Student: Which surface of the target, a DUF3800 domain-containing protein from Dehalococcoidia, does this minibinder cover?

Target: MEKIKALYMFLDESADSTKHRATVDTPSVTLTVVGVSSPEVAIQTAKQLIQEGKAELVELCGACGYRVAKAVYEAVGDQAPVGMTVHQFDNAPKICELIKKWG

Starting binder: SDEAEKYFVQQSVDNAKLELELMKDKDPKMYEFIQVAYNALQDILENGLDEVDEEAYAEEGAEILNDDVDVSAEEVKKVFFGYFFLYQLN

Structure prediction before any mutation:
Amino acid sequence: MEKIKALYMFLDESADSTKHRATVDTPSVTLTVVGVSSPEVAIQTAKQLIQEGKAELVELCGACGYRVAKAVYEAVGDQAPVGMTVHQFDNAPKICELIKKWG
Amino acid sequence: SDEAEKYFVQQSVDNAKLELELMKDKDPKMYEFIQVAYNALQDILENGLDEVDEEAYAEEGAEILNDDVDVSAEEVKKVFFGYFFLYQLN
């Protein structure tokens, strides 16, 4: 049985991409979630997992921003689809509250 | 390269248009705020990410919300331009 192998990346400068990852398996999907510390690490992680046959679809958290989404898409978009979460702007008060908590 | 940038930004523009229609009759302050976000995204589509005055848009957005919600321009900049997940403390 062939499964869809998905990669989801989130940007966190404190992340170590070799440690901060987890895989969830269902009968039809393998999802690997990876914390990446920089845009460069995101690109390298995507390239590596695609080359190893462990990812065929790339998803980016919405906090990666458009520059990271563009960079990943340009780097691997001819090998795998690259998607980005779209946020609703009416969430801004709640998101700003979370940003204050972090920083 | 510019096409990839516009591709991702266009999705946020389309979503913002739907949000504007929703807020029009529900929340006039949020409508004004989202209109600033929409204008910033349109500016990106026309002029590119590197040419947009992100701080000016963020200051405008923060000013609209600050009557009842304590938000900063720096926080709003992160919301508008899609990089709100923050780097952790050192």

Tutor: It spans the target helix bearing Tyr66, Arg67 and Tyr73, the stretch around Val86, and the helical region from Phe89 to Trp102. All structures and effects on binding here are computed from a model of the interface, not measured. Substitutions are always in the binder, and each mutant is compared with the parent sequence, the best so far.

Student: What does lysine 78 to phenylalanine do in helix 4?

Tutor: It is predicted to stabilize the complex. Lysine touches only the target's Ile99, while the ring also reaches Ala63, Ile95 and Trp102, a nonpolar patch that probably suits it better than a charge. This becomes the parent sequence.

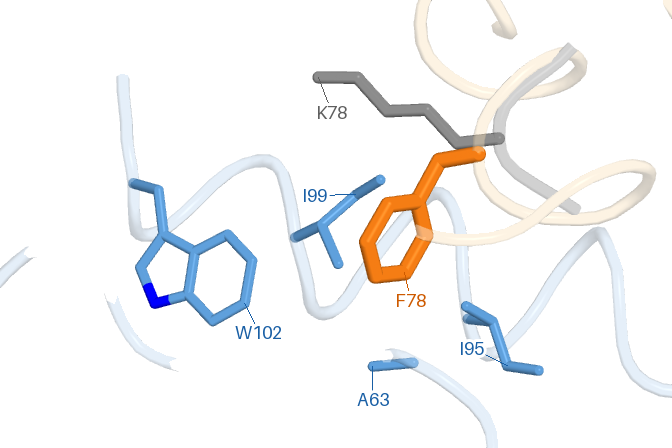
Lysine 78 to phenylalanine beside Ala63, Ile95, Ile99 and Trp102, with the old side chain gray, the new orange and the target blue. The close-ups each come from a single predicted structure, whose polar contacts are dashed; the text follows the consensus of the predictions, so the two can differ.

Student: And asparagine 15 to glutamine, phenylalanine 84 to aspartate and glutamine 88 to histidine?

Tutor: Predicted affinity is higher, and all three carry forward. In helix 1, the longer Gln15 keeps the target's Val86 and trades a hydrogen bond to the His87 backbone for packing against Gln88. In the binder's tail, position 84 has no lasting contact before or after, and His88 only grazes the target's Glu13. No substitution can be credited alone.

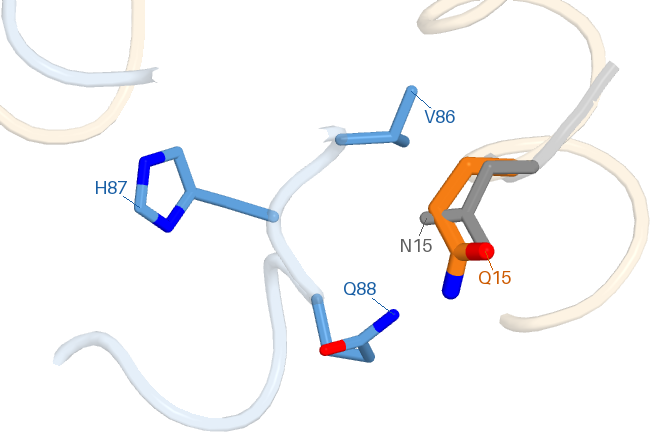
Asparagine 15 to glutamine near the target's Val86, His87 and Gln88.

Student: What about asparagine 39 to aspartate?

Tutor: It is predicted to be harmless, but no help. Neither side chain engages the target from this helix 2 position, so the parent sequence stays.

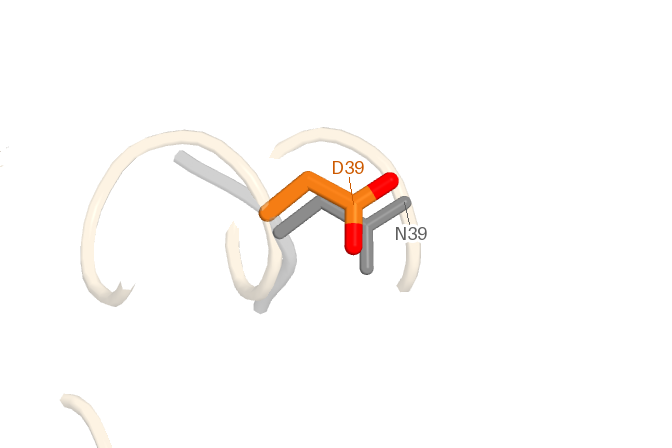
Asparagine 39 to aspartate, with no target residue close enough to show.

Student: Phenylalanine 8 to tryptophan, leucine 65 to methionine and valine 79 to glutamate?

Tutor: That mutant is a far poorer predicted binder. Trp8 keeps the target's Ala69 and Tyr73 but shifts from Gly83 and Met84 to Tyr66 and Val82. Met65 leans on the target's Pro93, where leucine brushed Ala92. Glu79 loses the target's Ile95 and brings charge to a nonpolar spot, a plausible cost.

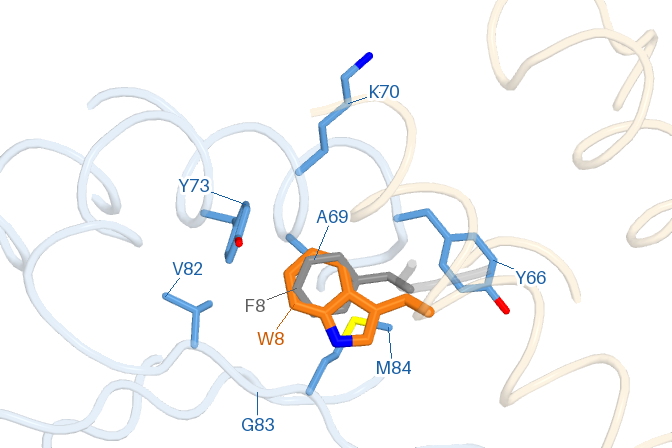
Phenylalanine 8 to tryptophan among target residues including Tyr66, Ala69, Tyr73 and Met84.

Student: Aspartate 68 to isoleucine with phenylalanine 80 to leucine?

Tutor: The pair is predicted to boost binding and joins the parent sequence. Position 68 in helix 3 has no steady contact either way, and Leu80 touches the target's Phe89 less than the ring did, so local contacts don't explain the gain. Elsewhere, the binder's Asp84 now meets the target's Gly65 and hydrogen-bonds to the Tyr66 backbone, which may contribute.

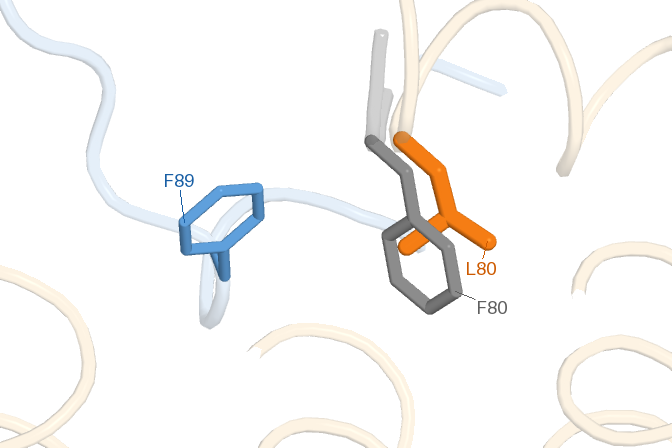
Phenylalanine 80 to leucine beside the target's Phe89.

Student: Aspartate 70 to glutamine, glutamate 75 to glutamine and glycine 82 to valine?

Tutor: They are predicted to destabilize the complex severely. Gln70 keeps its backbone bond to the target's Lys100, but neutral Gln75 loses the salt bridge to that lysine. Val82 rests on the target's Gly65, while the binder's Tyr83 loses its backbone bond to Ala63. The loop may need glycine's flexibility.

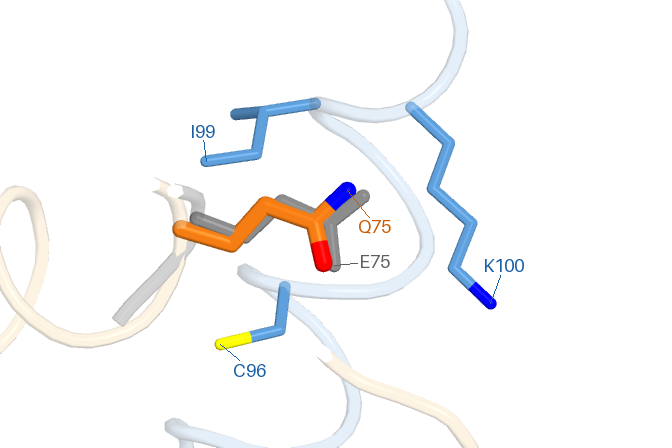
Glutamate 75 to glutamine near the target's Cys96, Ile99 and Lys100.

Student: Aspartate 2 to tyrosine, glutamate 19 to valine and aspartate 84 to tryptophan?

Tutor: Predicted affinity is much lower. Tyr2 gives up a salt bridge to the target's Lys70, and Val19 cannot make glutamate's hydrogen bonds to the target backbone at Phe89 and Asp90. Trp84 leaves the backbone of the target's Tyr66 and Arg67 for Ile99 and Trp102. Any of these polar losses could matter.

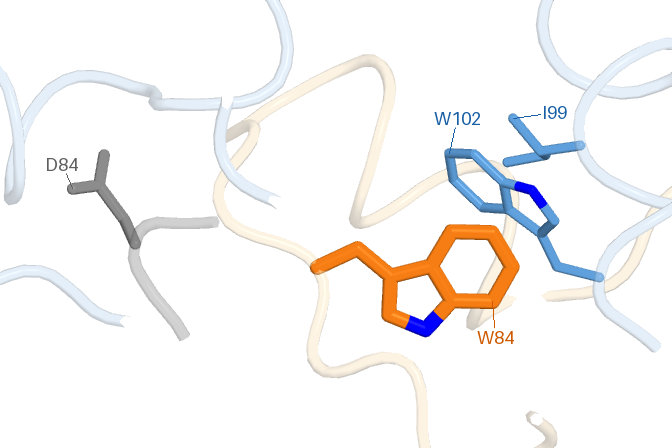
Aspartate 84 to tryptophan by the target's Ile99 and Trp102, with the old binder laid onto the new pose.

Student: Methionine 30 to leucine, leucine 41 to lysine and aspartate 50 to alanine?

Tutor: Together they are predicted to be very harmful. Leu30 preserves the contacts with the target's Asp90 and Pro93, so suspicion falls on the others. Lys41 hydrogen-bonds to the target's Tyr66 but puts a charge between that ring and Phe89, and Ala50 drops the salt bridge to Arg67.

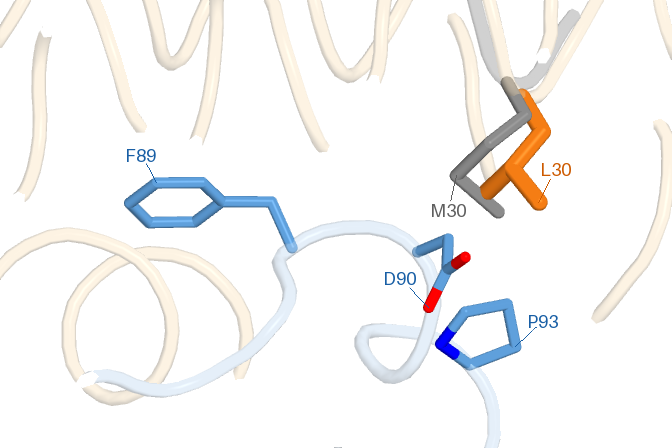
Methionine 30 to leucine near the target's Phe89, Asp90 and Pro93.

Student: Serine 12 to glutamate, glutamate 75 to valine and aspartate 84 to phenylalanine?

Tutor: These are predicted to diminish binding sharply. Glu12 swaps serine's hydrogen bond to the target's Tyr66 for one to the His87 backbone, perhaps needing more room. Val75 loses the target's Lys100, and Phe84 gives up aspartate's bonds to the target backbone, merely skimming Glu13.

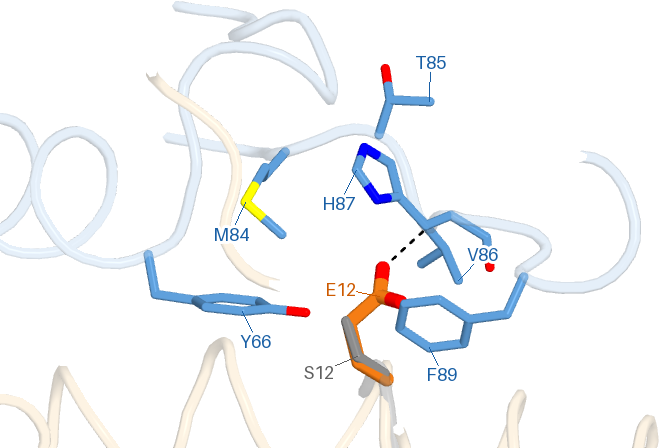
Serine 12 to glutamate among target residues including Tyr66, Val86 and His87.

Student: Phenylalanine 8 to methionine, leucine 65 to serine and phenylalanine 78 to tryptophan?

Tutor: The result is a much poorer predicted binder. Met8 loses the target's Tyr66, and Ser65 loses leucine's light touch on Ala92 and Pro93. Trp78 adds the target's Ala63 and Ile95, so broader packing there evidently doesn't rescue the combination.

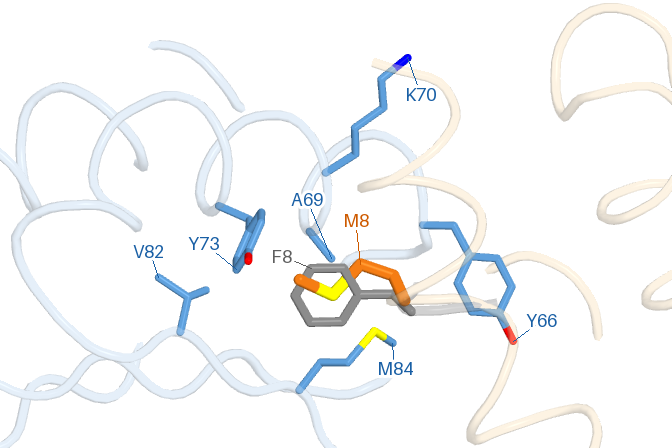
Phenylalanine 8 to methionine near target residues including Tyr66, Ala69, Tyr73 and Met84.

Student: Histidine 88 to leucine with leucine 89 to valine, in the tail?

Tutor: Predicted affinity is lower. His88 rests on the target's Glu13, and Leu89 grazes Leu11 and Glu13, but neither replacement holds a contact. The binder's Asp84 also loses its bond to the target's Tyr66, suggesting a looser tail.

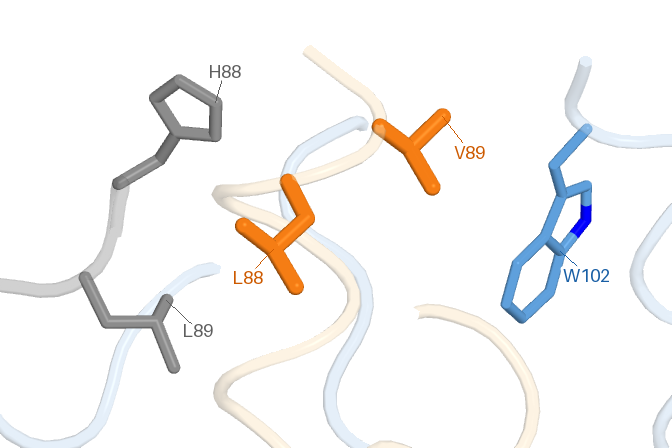
Histidine 88 to leucine and leucine 89 to valine with the target's Trp102, the old binder laid onto the new pose.

Student: Valine 76 to isoleucine with leucine 80 to phenylalanine?

Tutor: That is predicted to destabilize the complex. Position 76 still only brushes the target's Cys96, while Phe80 regains packing on Phe89. The binder's Tyr83 and Asp84 slip from the target's Cys64 and Gly65, so extra bulk in helix 4 may displace the tail.

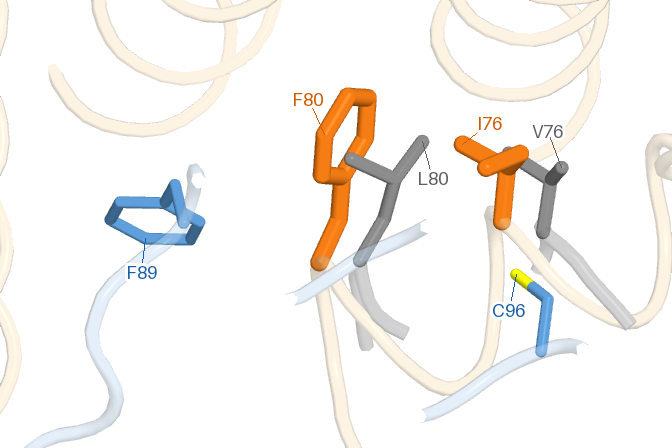
Valine 76 to isoleucine and leucine 80 to phenylalanine near the target's Cys96 and Phe89.

Student: Leucine 65 to glycine alone?

Tutor: It is predicted to be very harmful. Losing faint contacts with the target's Ala92 and Pro93 hardly explains that. Glycine favors helices poorly and removes the side chain, so leucine probably supports helix 3 and the binder's fold.

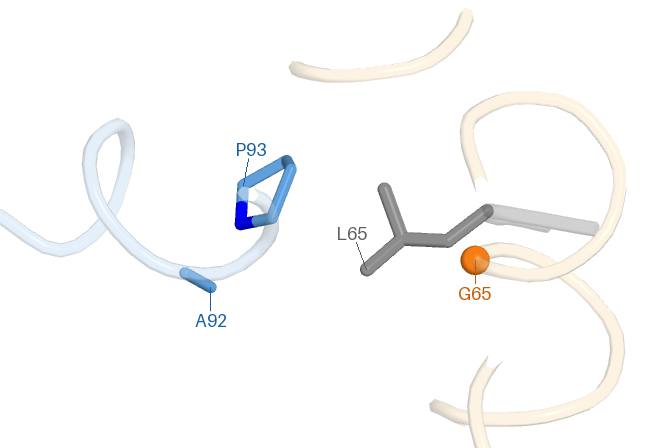
Leucine 65 to glycine near the target's Ala92 and Pro93.

Student: Glutamate 5 to arginine, leucine 49 to aspartate and aspartate 84 to asparagine?

Tutor: Predicted affinity is far lower. Arg5 meets the target's Tyr66, where glutamate grazed Lys70. Asp49 gains salt bridges to the target's Arg67 and Lys70 and a hydrogen bond to Tyr66, yet the binder's Ser12 and Leu41 lose that tyrosine. Asn84 holds no steady contact, hinting that aspartate's charge matters.

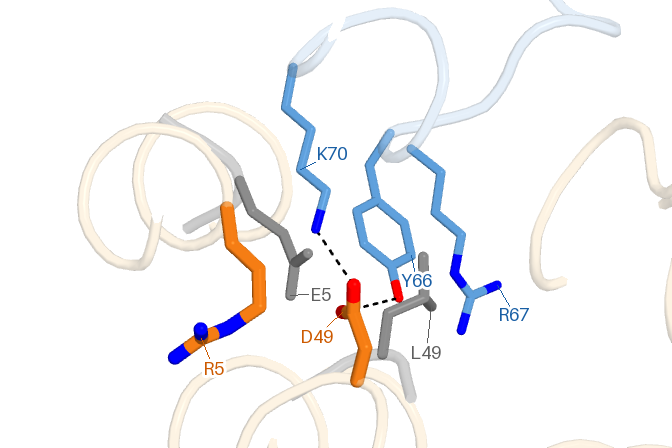
Glutamate 5 to arginine and leucine 49 to aspartate near the target's Tyr66, Arg67 and Lys70.

Student: Methionine 30 to valine by itself?

Tutor: It is predicted to diminish binding. Valine keeps the target's Asp90 but loses Pro93, which methionine and leucine both reach, so it is probably too short.

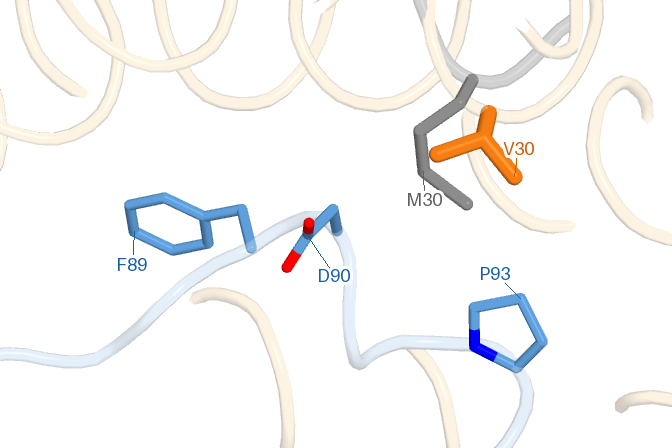
Methionine 30 to valine beside the target's Phe89, Asp90 and Pro93.

Student: Alanine 16 to valine?

Tutor: Predicted affinity is essentially unchanged, so alanine stays. Both pack against the target's Phe89. The binder's Leu80 gains contact with that ring while Leu41 loses it, perhaps an even trade.

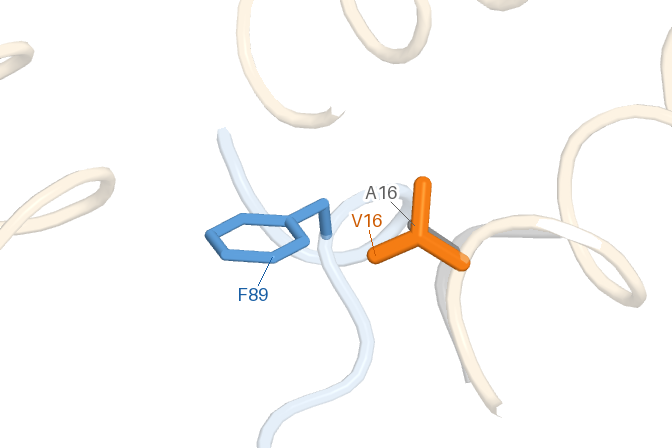
Alanine 16 to valine against the target's Phe89.

Student: Methionine 30 to valine, aspartate 84 to phenylalanine and asparagine 90 to valine?

Tutor: This is a far poorer predicted binder. Val30 again misses the target's Pro93, and position 90 stays unengaged. Phe84 lies against the target's Arg67 without aspartate's hydrogen bonds, which may be why the drop exceeds that for Val30 alone.

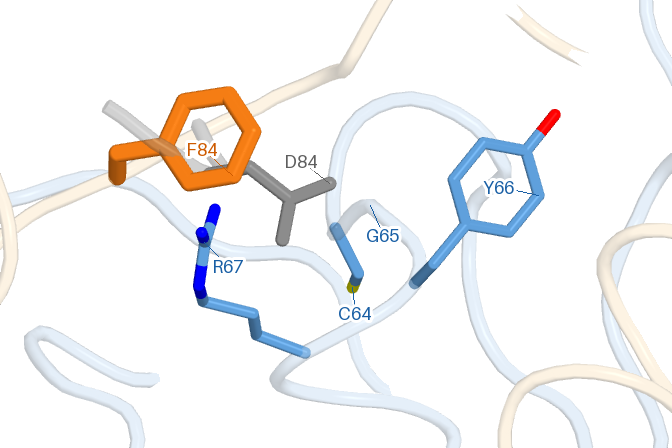
Aspartate 84 to phenylalanine near the target's Cys64, Gly65, Tyr66 and Arg67.

Student: Glutamate 63 to lysine with aspartate 84 to glycine?

Tutor: The pair is predicted to be harmful. Position 63 makes no steady contact with either charge. Gly84 loses the bonds to the target's Tyr66 and Arg67 and only skims Leu11 and Ala63, making it the likelier cause.

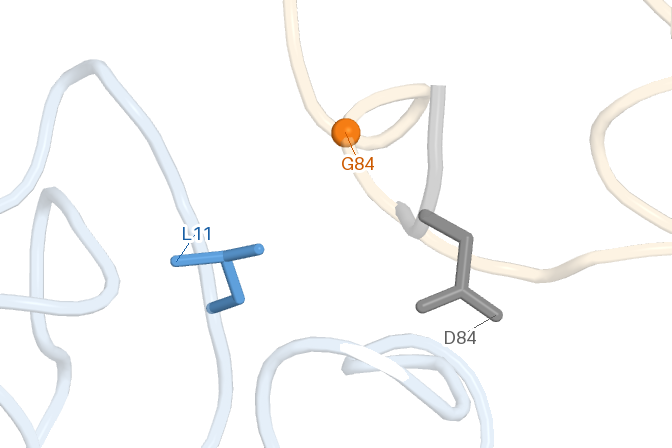
Aspartate 84 to glycine near the target's Leu11, with the old binder laid onto the new pose.

Student: Aspartate 50 to alanine, glutamate 75 to tyrosine and phenylalanine 78 to tyrosine?

Tutor: They are predicted to destabilize the complex greatly. Ala50 and Tyr75 forfeit salt bridges to the target's Arg67 and Lys100, though Tyr75 bonds to the Gly103 backbone. Tyr78 trades the target's Trp102 for Ala63 and Ile95, bringing a hydroxyl to a nonpolar patch.

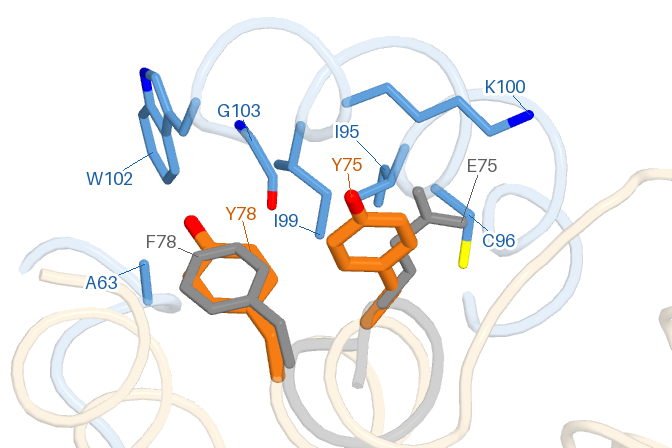
Glutamate 75 to tyrosine and phenylalanine 78 to tyrosine among target residues including Ile95, Ile99, Lys100 and Trp102.

Student: Which design comes out best?

Tutor: The parent sequence carrying Gln15, Ile68, Phe78, Leu80, Asp84 and His88. It is a far better predicted binder than the start, with a confidently modelled interface.

Final binder: SDEAEKYFVQQSVDQAKLELELMKDKDPKMYEFIQVAYNALQDILENGLDEVDEEAYAEEGAEILNDIVDVSAEEVKFVLFGYDFLYHLN

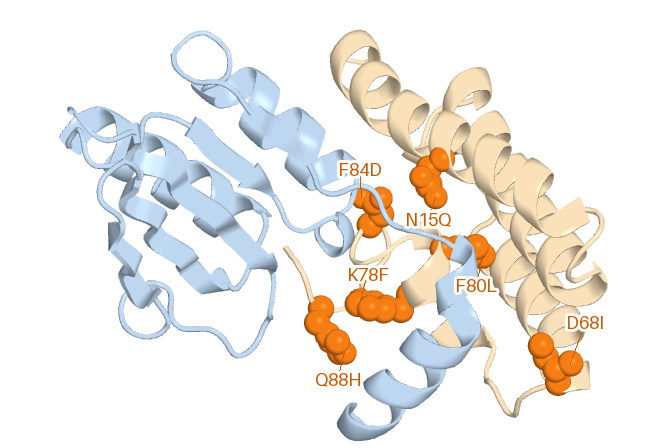
The final complex, target pale blue and binder pale orange, with side chains that differ from the start as orange spheres.

Student: So what does this target want?

Tutor: The predictions favor nonpolar packing bordered by polar anchors. Single substitutions support the binder's Phe78 against the target's Ile99 and Trp102, a side chain at 30 long enough to reach Pro93, and Leu65, probably for the fold.

Evidence from combined substitutions is less certain. It favors keeping the binder's Phe8 on the target's Tyr73 and Met84, Leu41 between Tyr66 and Phe89, and Val79 on Ile95. It also favors acids at binder positions 2, 50 and 75, facing the target's Lys70, Arg67 and Lys100, and the binder's Ser12, Glu19 and Asp84 as hydrogen-bonding partners.

The predictions argue against charges in the nonpolar patches, glycine at binder position 65, added bulk around 80 and 82, and giving up those acids for extra packing.